User: The target is the crossover junction endodeoxyribonuclease RuvC, from an unclassified Candidatus Omnitrophota organism.

Target sequence: MTKKIILGLDPGTCITGYGIISVEREITVKDVGVVKPPSGLPMPERIHRIYVFLEELVEKHRPQTAVLEKLYAHALHPATAPVIGHVRGVICLLCMQKKIELIEYSVKRVRQNLTGNGNATKEQTRQFVCGQLGLDAATLTLDASDALALALGYVNMNSAVTAGDAQEGSRRPQR

Starting minibinder: DIIKELRKMFKKVRKALKKAKGKSKNAKRMLKFLKKEFKKNLKDPKYLKMLISHLKMMMRRAQ

Computed backbone of the complex, before any changes:
Amino acid sequence: MTKKIILGLDPGTCITGYGIISVEREITVKDVGVVKPPSGLPMPERIHRIYVFLEELVEKHRPQTAVLEKLYAHALHPATAPVIGHVRGVICLLCMQKKIELIEYSVKRVRQNLTGNGNATKEQTRQFVCGQLGLDAATLTLDASDALALALGYVNMNSAVTAGDAQEGSRRPQR
Amino acid sequence: DIIKELRKMFKKVRKALKKAKGKSKNAKRMLKFLKKEFKKNLKDPKYLKMLISHLKMMMRRAQ
Repeated sequence: MTKKIILGLDPGTCITGYGIISVEREITVKDVGVVKPPSGLPMPERIHRIYVFLEELVEKHRPQTAVLEKLYAHALHPATAPVIGHVRGVICLLCMQKKIELIEYSVKRVRQNLTGNGNATKEQTRQFVCGQLGLDAATLTLDASDALALALGYVNMNSAVTAGDAQEGSRRPQR
Repeated sequence: DIIKELRKMFKKVRKALKKAKGKSKNAKRMLKFLKKEFKKNLKDPKYLKMLISHLKMMMRRAQ
């Protein structure tokens, strides 16, 4: 079985959550946490610190795929939308530079695939993430948990698609 | 009765995981976690339905 490294990213205005999982026979967590530039820094400096951290993270782990929460305009406050856009722009550039495939999923779709309920709460989702990965929920922030959830959601959705949820069990052989 | 359905689903998933090639720590941990959540939430039908949905997903993956 080929090893696959997936990076989950949950960018916010102040905190960006990240999670790295390795997918072989089992799914294991390679790294997880948050990057939080000091408050009060000018936006270019905050963006630079996030970029430097993420560049080091991807250099260390060399993921093939990065998974990001799909952005919805109606869910953003006008004062925070540009900040989140700047962080997401950095992620896009880094992924292109490092030849990392960038995938976006809605929160609802990820939660459905992780818990069986697209309307699961953040807390319920964290419990399921920790339950699957053998992590202690008390030590995992919600931002970091959301990042891992994105990575796990990708694995679930690609396993279902690759397993041929459109082609599996077909009595007709695939030519 | 949702509690009866859950007990049946836990049995089915457990059997499927035993038959699956290779040991999956992730799946075994998840089953143990779901069993604990079942016992903690016996009076919450919406949450129990979520557990059934997840067990169905685990069955599909084990097969």

Model: Every structure and outcome here is a model's prediction, untested by experiment.

User: The first trial changes the binder's arginine 29 to phenylalanine, methionine 30 to phenylalanine, phenylalanine 33 to tyrosine and leucine 34 to phenylalanine. Stronger binder, weaker binder or no change?

Model: A much weaker binder, by prediction. These second-helix positions originally cover the target's Gln127, Phe128 and Gly131 through Gly134. The variant has no reliable placement. Four aromatic rings may crowd this patch, but no single swap can be blamed. The starting design remains the template, the best so far, on which each trial builds.

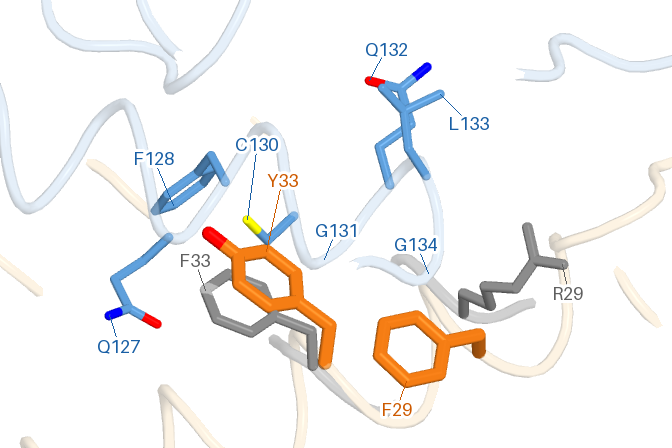
Phenylalanine 33 to tyrosine and arginine 29 to phenylalanine are overlaid on the earlier pose near target Phe128 and Leu133, with old side chains gray, new ones orange and target residues blue. Dashes in these pictures mark polar contacts in a single prediction; some don't hold up in repeat predictions, and the text doesn't count them.

User: What does methionine 30 to histidine do to binding on its own?

Model: It greatly weakens predicted binding. The binder's Met30 lies against the target's Phe128, Gly131 and Gln132, and with histidine the model finds no convincing complex. A stiffer, more polar side chain may replace that flexible, greasy contact poorly in this setting.

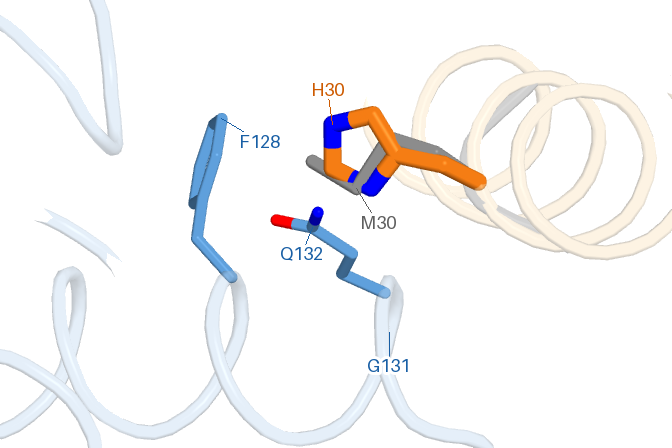
Methionine 30 to histidine is overlaid on the earlier pose beside target Phe128, Gly131 and Gln132.

User: Take alanine 20 to methionine, methionine 30 to histidine and histidine 54 to valine. Which binds more tightly, variant or template?

Model: The variant, in the prediction, so it becomes the template. On the binder's third helix, Val54 gives up histidine's hydrogen bond to the backbone of target Leu114 but packs against target Thr115 and Phe128. Binder Leu51 now reaches that ring too. His30 keeps only target Gln132, and Met20, in a loop, makes no lasting contact. Since His30 alone does badly, its effect evidently depends on the accompanying swaps, perhaps through new hydrophobic packing around target Phe128.

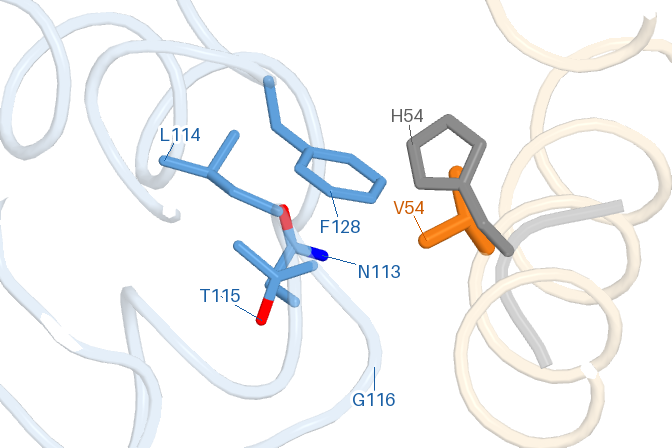
Histidine 54 to valine is shown with target Leu114, Thr115 and Phe128.

User: Tell me what glycine 22 to glutamine, lysine 25 to serine, phenylalanine 33 to isoleucine and valine 54 to lysine do to affinity.

Model: They lower predicted affinity sharply, leaving no dependable pose. In the template, Phe33 and Val54 both touch target Phe128, Lys25 makes a backbone hydrogen bond with target Glu26, and Gly22 grazes target Arg25. Removing one ring and putting a charge beside the target's ring could both be costly.

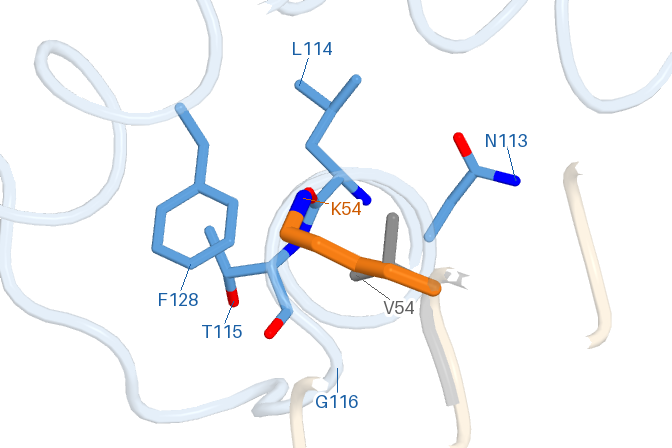
Valine 54 to lysine is overlaid on the earlier pose near target Thr115 and Phe128.

User: Up, down or flat for arginine 14 to glutamate, lysine 23 to proline, histidine 30 to methionine and valine 54 to histidine?

Model: Predicted binding is flat, so the template stays. Binder Met30 regains target Phe128 and His54 regains its bond to the Leu114 backbone, while binder Leu51 loses Phe128. Glu14 sits away from the target and Pro23 only brushes its Arg25. The two pairings at binder positions 30 and 54 look like comparable solutions, though the other swaps blur the comparison.

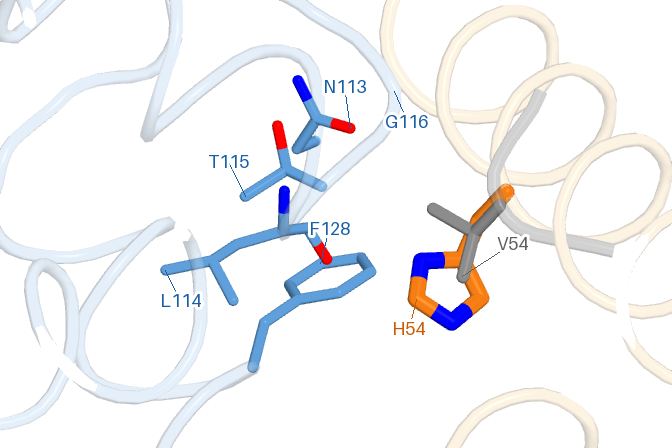
Valine 54 to histidine is shown with target Leu114, Thr115 and Phe128.

User: After phenylalanine 33 to tryptophan, does the binder attach better than before?

Model: Yes, it is predicted to attach better, and this becomes the template. Trp33 covers the same target residues, Gln127, Phe128 and Gly131. Glycine has no side chain, so it plausibly leaves room for a broader ring to lie against the target helix. Elsewhere, binder Asn26 gains a hydrogen bond to target Glu26 and binder Lys23 settles against target Arg25, although binder Leu34 loses its packing with Phe128.

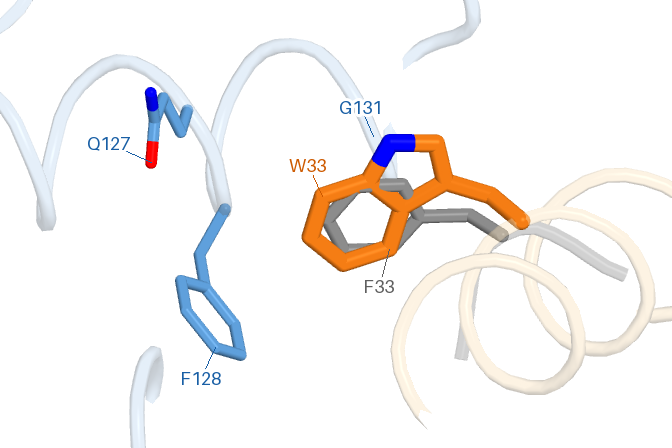
Phenylalanine 33 to tryptophan is shown against target Gln127, Phe128 and Gly131.

User: Where do serine 24 to glutamine, lysine 46 to asparagine and methionine 50 to glutamine fall: stronger, weaker or unchanged?

Model: Far weaker, as modelled, with no trustworthy docking. In the template, Met50 spans target Thr115, Asn117 and Phe128, Ser24 has a backbone hydrogen bond with target Glu26, and Lys46 has no steady partner. A polar amide may be a poor substitute for methionine against the ring, but the swap at 24 could matter too.

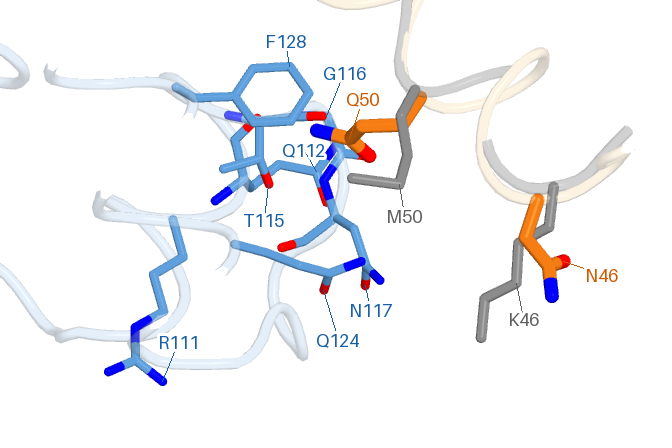
Methionine 50 to glutamine and lysine 46 to asparagine are overlaid on the earlier pose near target Thr115, Asn117 and Phe128.

User: What happens to binding with isoleucine 3 to histidine, lysine 23 to proline, histidine 30 to glutamine and lysine 36 to arginine?

Model: It weakens in the prediction. Binder Gln30 still meets target Gln132, and positions 3 and 36 stay off the interface. Pro23, however, loses lysine's contact with target Arg25, and binder Asn26 trades its bond to target Glu26 for packing against Ile27. That rearranged edge may explain the drop.

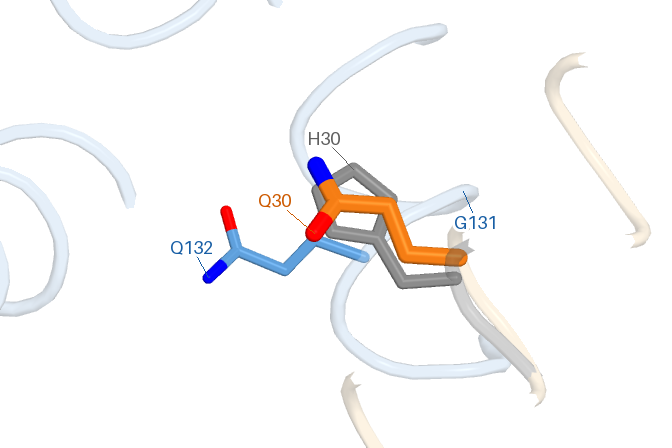
Histidine 30 to glutamine is shown beside target Gly131 and Gln132.

User: Compare the template with a variant carrying lysine 23 to proline, histidine 30 to phenylalanine, tryptophan 33 to phenylalanine and lysine 36 to arginine. Which holds tighter?

Model: The template, by a wide predicted margin. Binder Phe30 reaches target Phe128 as well as Gln132, Phe33 keeps tryptophan's partners, and Arg36 finds none. But the binder again loses its Lys23 contact with target Arg25 and its Asn26 bond to target Glu26. Giving up the larger ring at 33 probably adds to the cost.

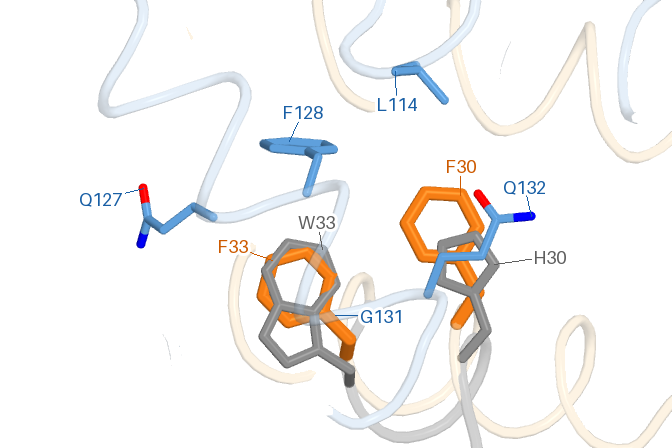
Tryptophan 33 to phenylalanine and histidine 30 to phenylalanine are shown with target Phe128, Gly131 and Gln132.

User: How does serine 24 to leucine affect affinity?

Model: It lowers the computed affinity. Ser24, at the start of the binder's second helix, has a backbone hydrogen bond with target Glu26, whereas leucine hardly reaches that residue. Binder Asn26 also loses its bond to it. Small, polar serine often suits helix starts, and a bulky hydrophobic replacement may disturb the local geometry.

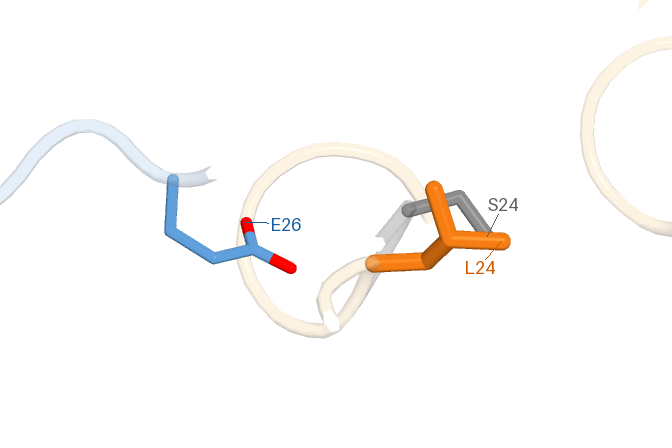
Serine 24 to leucine is shown beside target Glu26.

User: Methionine 57 to isoleucine: up, down or flat?

Model: Down, according to the model. On the binder's third helix, Ile57 keeps methionine's contact with target Asn113 and adds Asn156, so the contacts don't explain the loss. A branched side chain may simply fit less comfortably than a flexible one.

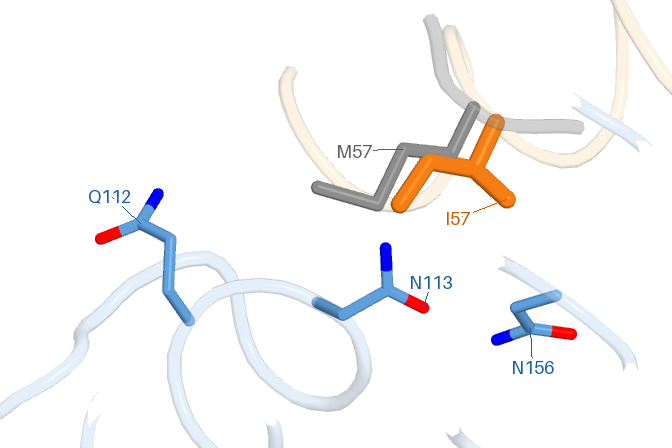
Methionine 57 to isoleucine is shown near target Gln112, Asn113 and Asn156.

User: Does it attach better with glycine 22 to lysine, alanine 27 to asparagine, histidine 30 to glutamate and glutamine 63 to serine?

Model: No, it is expected to attach far less well, and no clear binding position emerges. Of the original residues, only His30 has a firm partner, target Gln132, while Gly22 skims target Glu26. A negative charge at 30, a stiffer loop or asparagine's poor fit in a helix could each contribute.

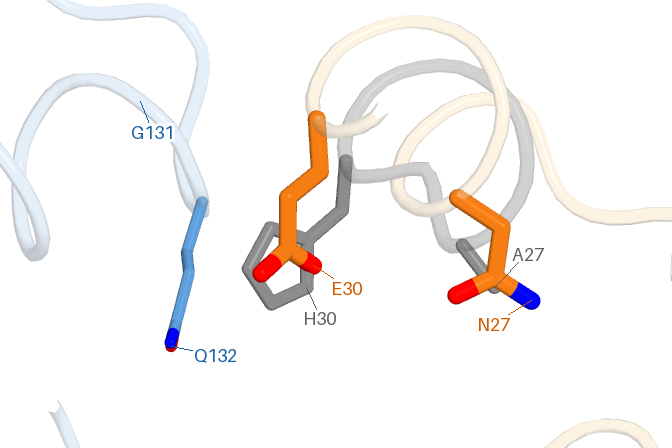
Histidine 30 to glutamate and alanine 27 to asparagine are overlaid on the earlier pose near target Gly131 and Gln132.

User: Sort lysine 25 to arginine, valine 54 to phenylalanine and arginine 60 to asparagine: stronger, weaker or no change?

Model: Much weaker in the prediction, with the pose left uncertain. The template's Val54 nestles against target Thr115 and Phe128, where phenylalanine may be too large, although histidine can be accommodated. Its Lys25 bonds to target Glu26 through the backbone and its Arg60 has no stable contact. Neither of those swaps can be ruled out.

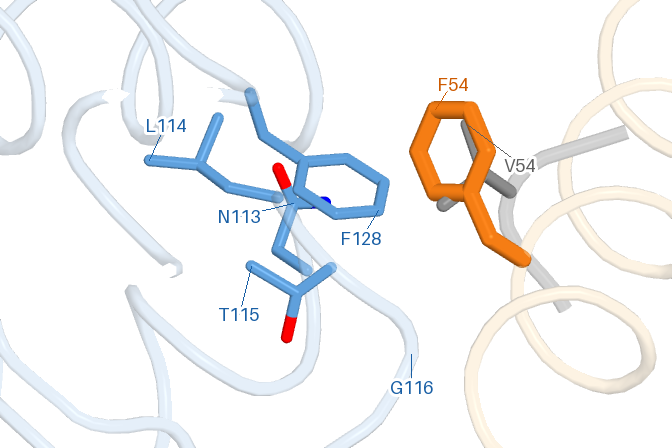
Valine 54 to phenylalanine is overlaid on the earlier pose near target Thr115 and Phe128.

User: What do glutamate 37 to arginine, lysine 49 to glutamine, serine 53 to asparagine and methionine 59 to leucine do to binding?

Model: They strengthen predicted binding, and all four enter the template. On the third helix, Ser53 only grazes target Gln112 and Gly116, whereas Asn53 packs against Gly116 and hydrogen-bonds to its backbone. A longer polar side chain suits an exposed loop backbone. Binder Arg37 lightly touches target Gln127, and Gln49 and Leu59 make no steady contact. Asn53 is the most visible explanation, though it is not tested alone.

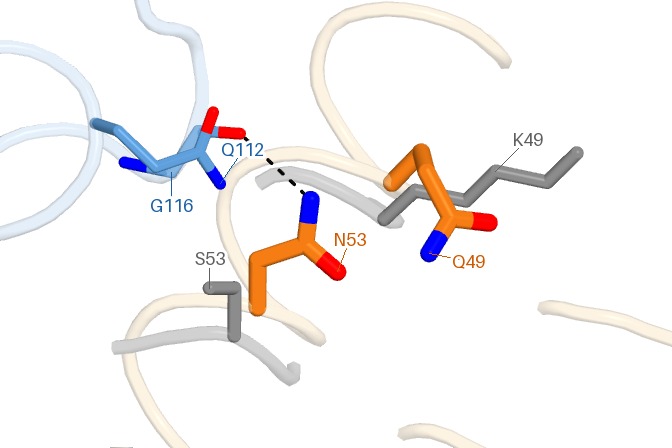
Serine 53 to asparagine and lysine 49 to glutamine are shown near target Gln112 and Gly116.

User: Apply serine 24 to leucine to this template. Which version binds more tightly?

Model: The template is predicted to, by far. Its Ser24 now makes only slight contact with target Glu26, yet the leucine variant cannot be placed with confidence. This swap hurts in both backgrounds, which suggests that serine helps shape the binder here beyond any direct bond.

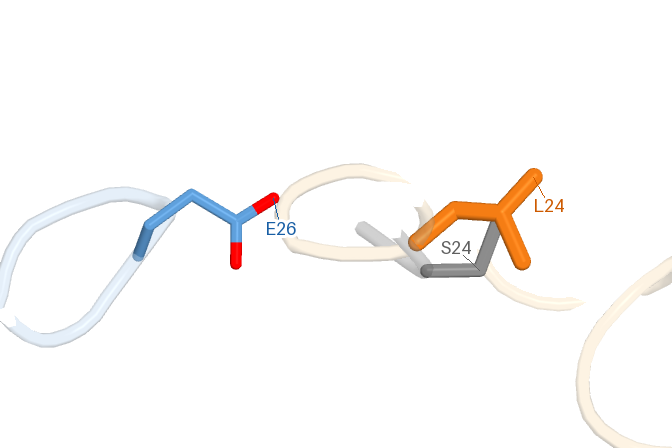
Serine 24 to leucine is overlaid on the earlier pose beside target Glu26.

User: Tell me the effect on affinity of glycine 22 to leucine, histidine 30 to tyrosine, leucine 34 to phenylalanine and asparagine 53 to leucine.

Model: Modelled affinity falls steeply, and the binder shifts position. Its Leu53 still touches target Gly116 but has no side-chain group to bond with the backbone. Tyr30 adds target Gly131 to Gln132, Phe34 hardly meets target Phe128, and Leu22 loses glycine's faint contacts. Binder Asn26 also drops its bond to target Glu26. The added bulk seems a poor trade for those polar links.

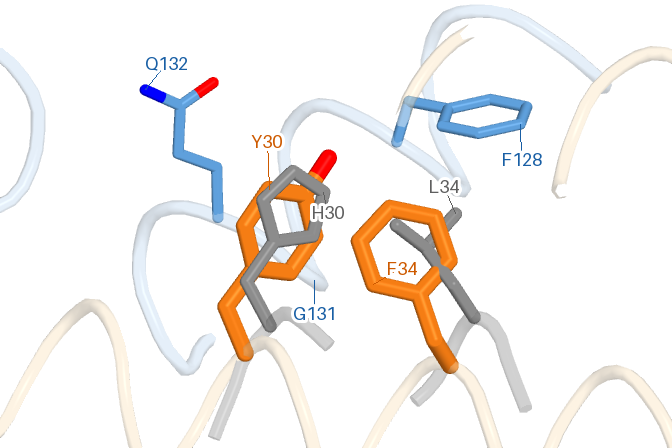
Histidine 30 to tyrosine and leucine 34 to phenylalanine are shown near target Phe128, Gly131 and Gln132.

User: Up, down or flat with lysine 25 to arginine, arginine 29 to tyrosine and asparagine 53 to aspartate?

Model: Predicted binding is far down, with no credible pose. In the template, Lys25 bonds to target Glu26, Arg29 to the backbone of target Leu133, and Asn53 to that of target Gly116. If those backbone partners are carbonyl oxygens, aspartate has no hydrogen to offer and tyrosine may not match arginine's reach.

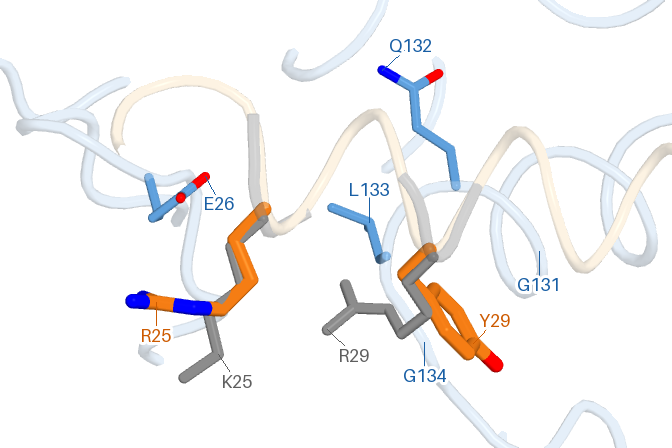
Arginine 29 to tyrosine and lysine 25 to arginine are overlaid on the earlier pose near target Glu26 and Leu133.

User: After aspartate 1 to serine, histidine 30 to phenylalanine and lysine 36 to arginine, does it attach better?

Model: No, the model has it attaching much less well. Binder positions 1 and 36 remain off the interface. Phe30 adds target Gly131 to histidine's Gln132 contact, while binder Asn26 loses its bond to target Glu26. The ring may nudge the second helix out of place, though this swap is not isolated.

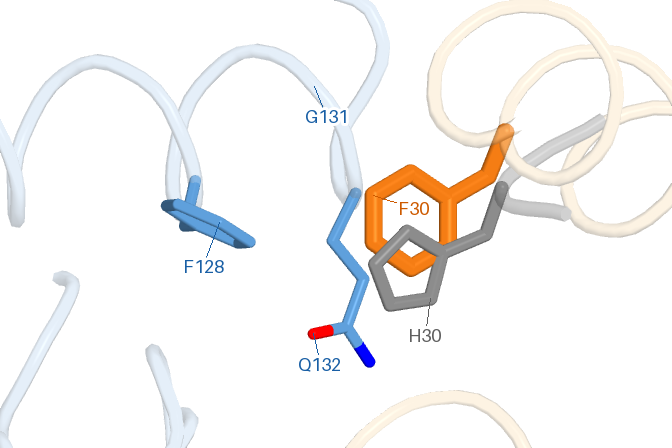
Histidine 30 to phenylalanine is shown beside target Phe128, Gly131 and Gln132.

User: Which design comes out best, and what does this target want?

Model: The best is the current template, with Met20, His30, Trp33, Arg37, Gln49, Asn53, Val54 and Leu59. It has a confidently modelled interface and is predicted to bind far better than the start.

Final sequence: DIIKELRKMFKKVRKALKKMKGKSKNAKRHLKWLKKRFKKNLKDPKYLQMLINVLKMMLRRAQ

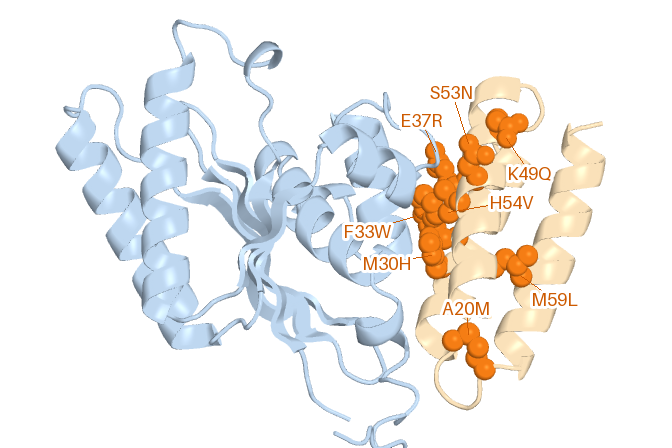
The whole final complex shows the target in pale blue and the binder in pale orange, with side chains that differ from the start as orange spheres.

The predictions favor a hydrophobic cluster around target Phe128, made from binder Trp33, Tyr47, Met50, Leu51 and Val54. The broad ring at 33 is the one gain traced to a single swap. Flexible Met57 is preferred over isoleucine against target Asn113, and binder Arg61 rests on target Asn156.

Around that cluster, they favor polar partners: binder Asn53 for the target's Gly116 backbone, Arg29 for its Leu133 backbone, and Lys25 and Asn26 for its Glu26 loop, with a small serine at binder position 24. Binder positions 30 and 54 are best judged together, since histidine with valine and methionine with histidine both appear workable.

They disfavor leucine at binder position 24 and, on evidence from combined swaps only, phenylalanine, tyrosine or glutamate at 30, glutamine at 50, leucine or aspartate at 53, and lysine or phenylalanine at 54. Extra contact alone is a poor guide, especially when binder Asn26 loses its hydrogen bond to target Glu26.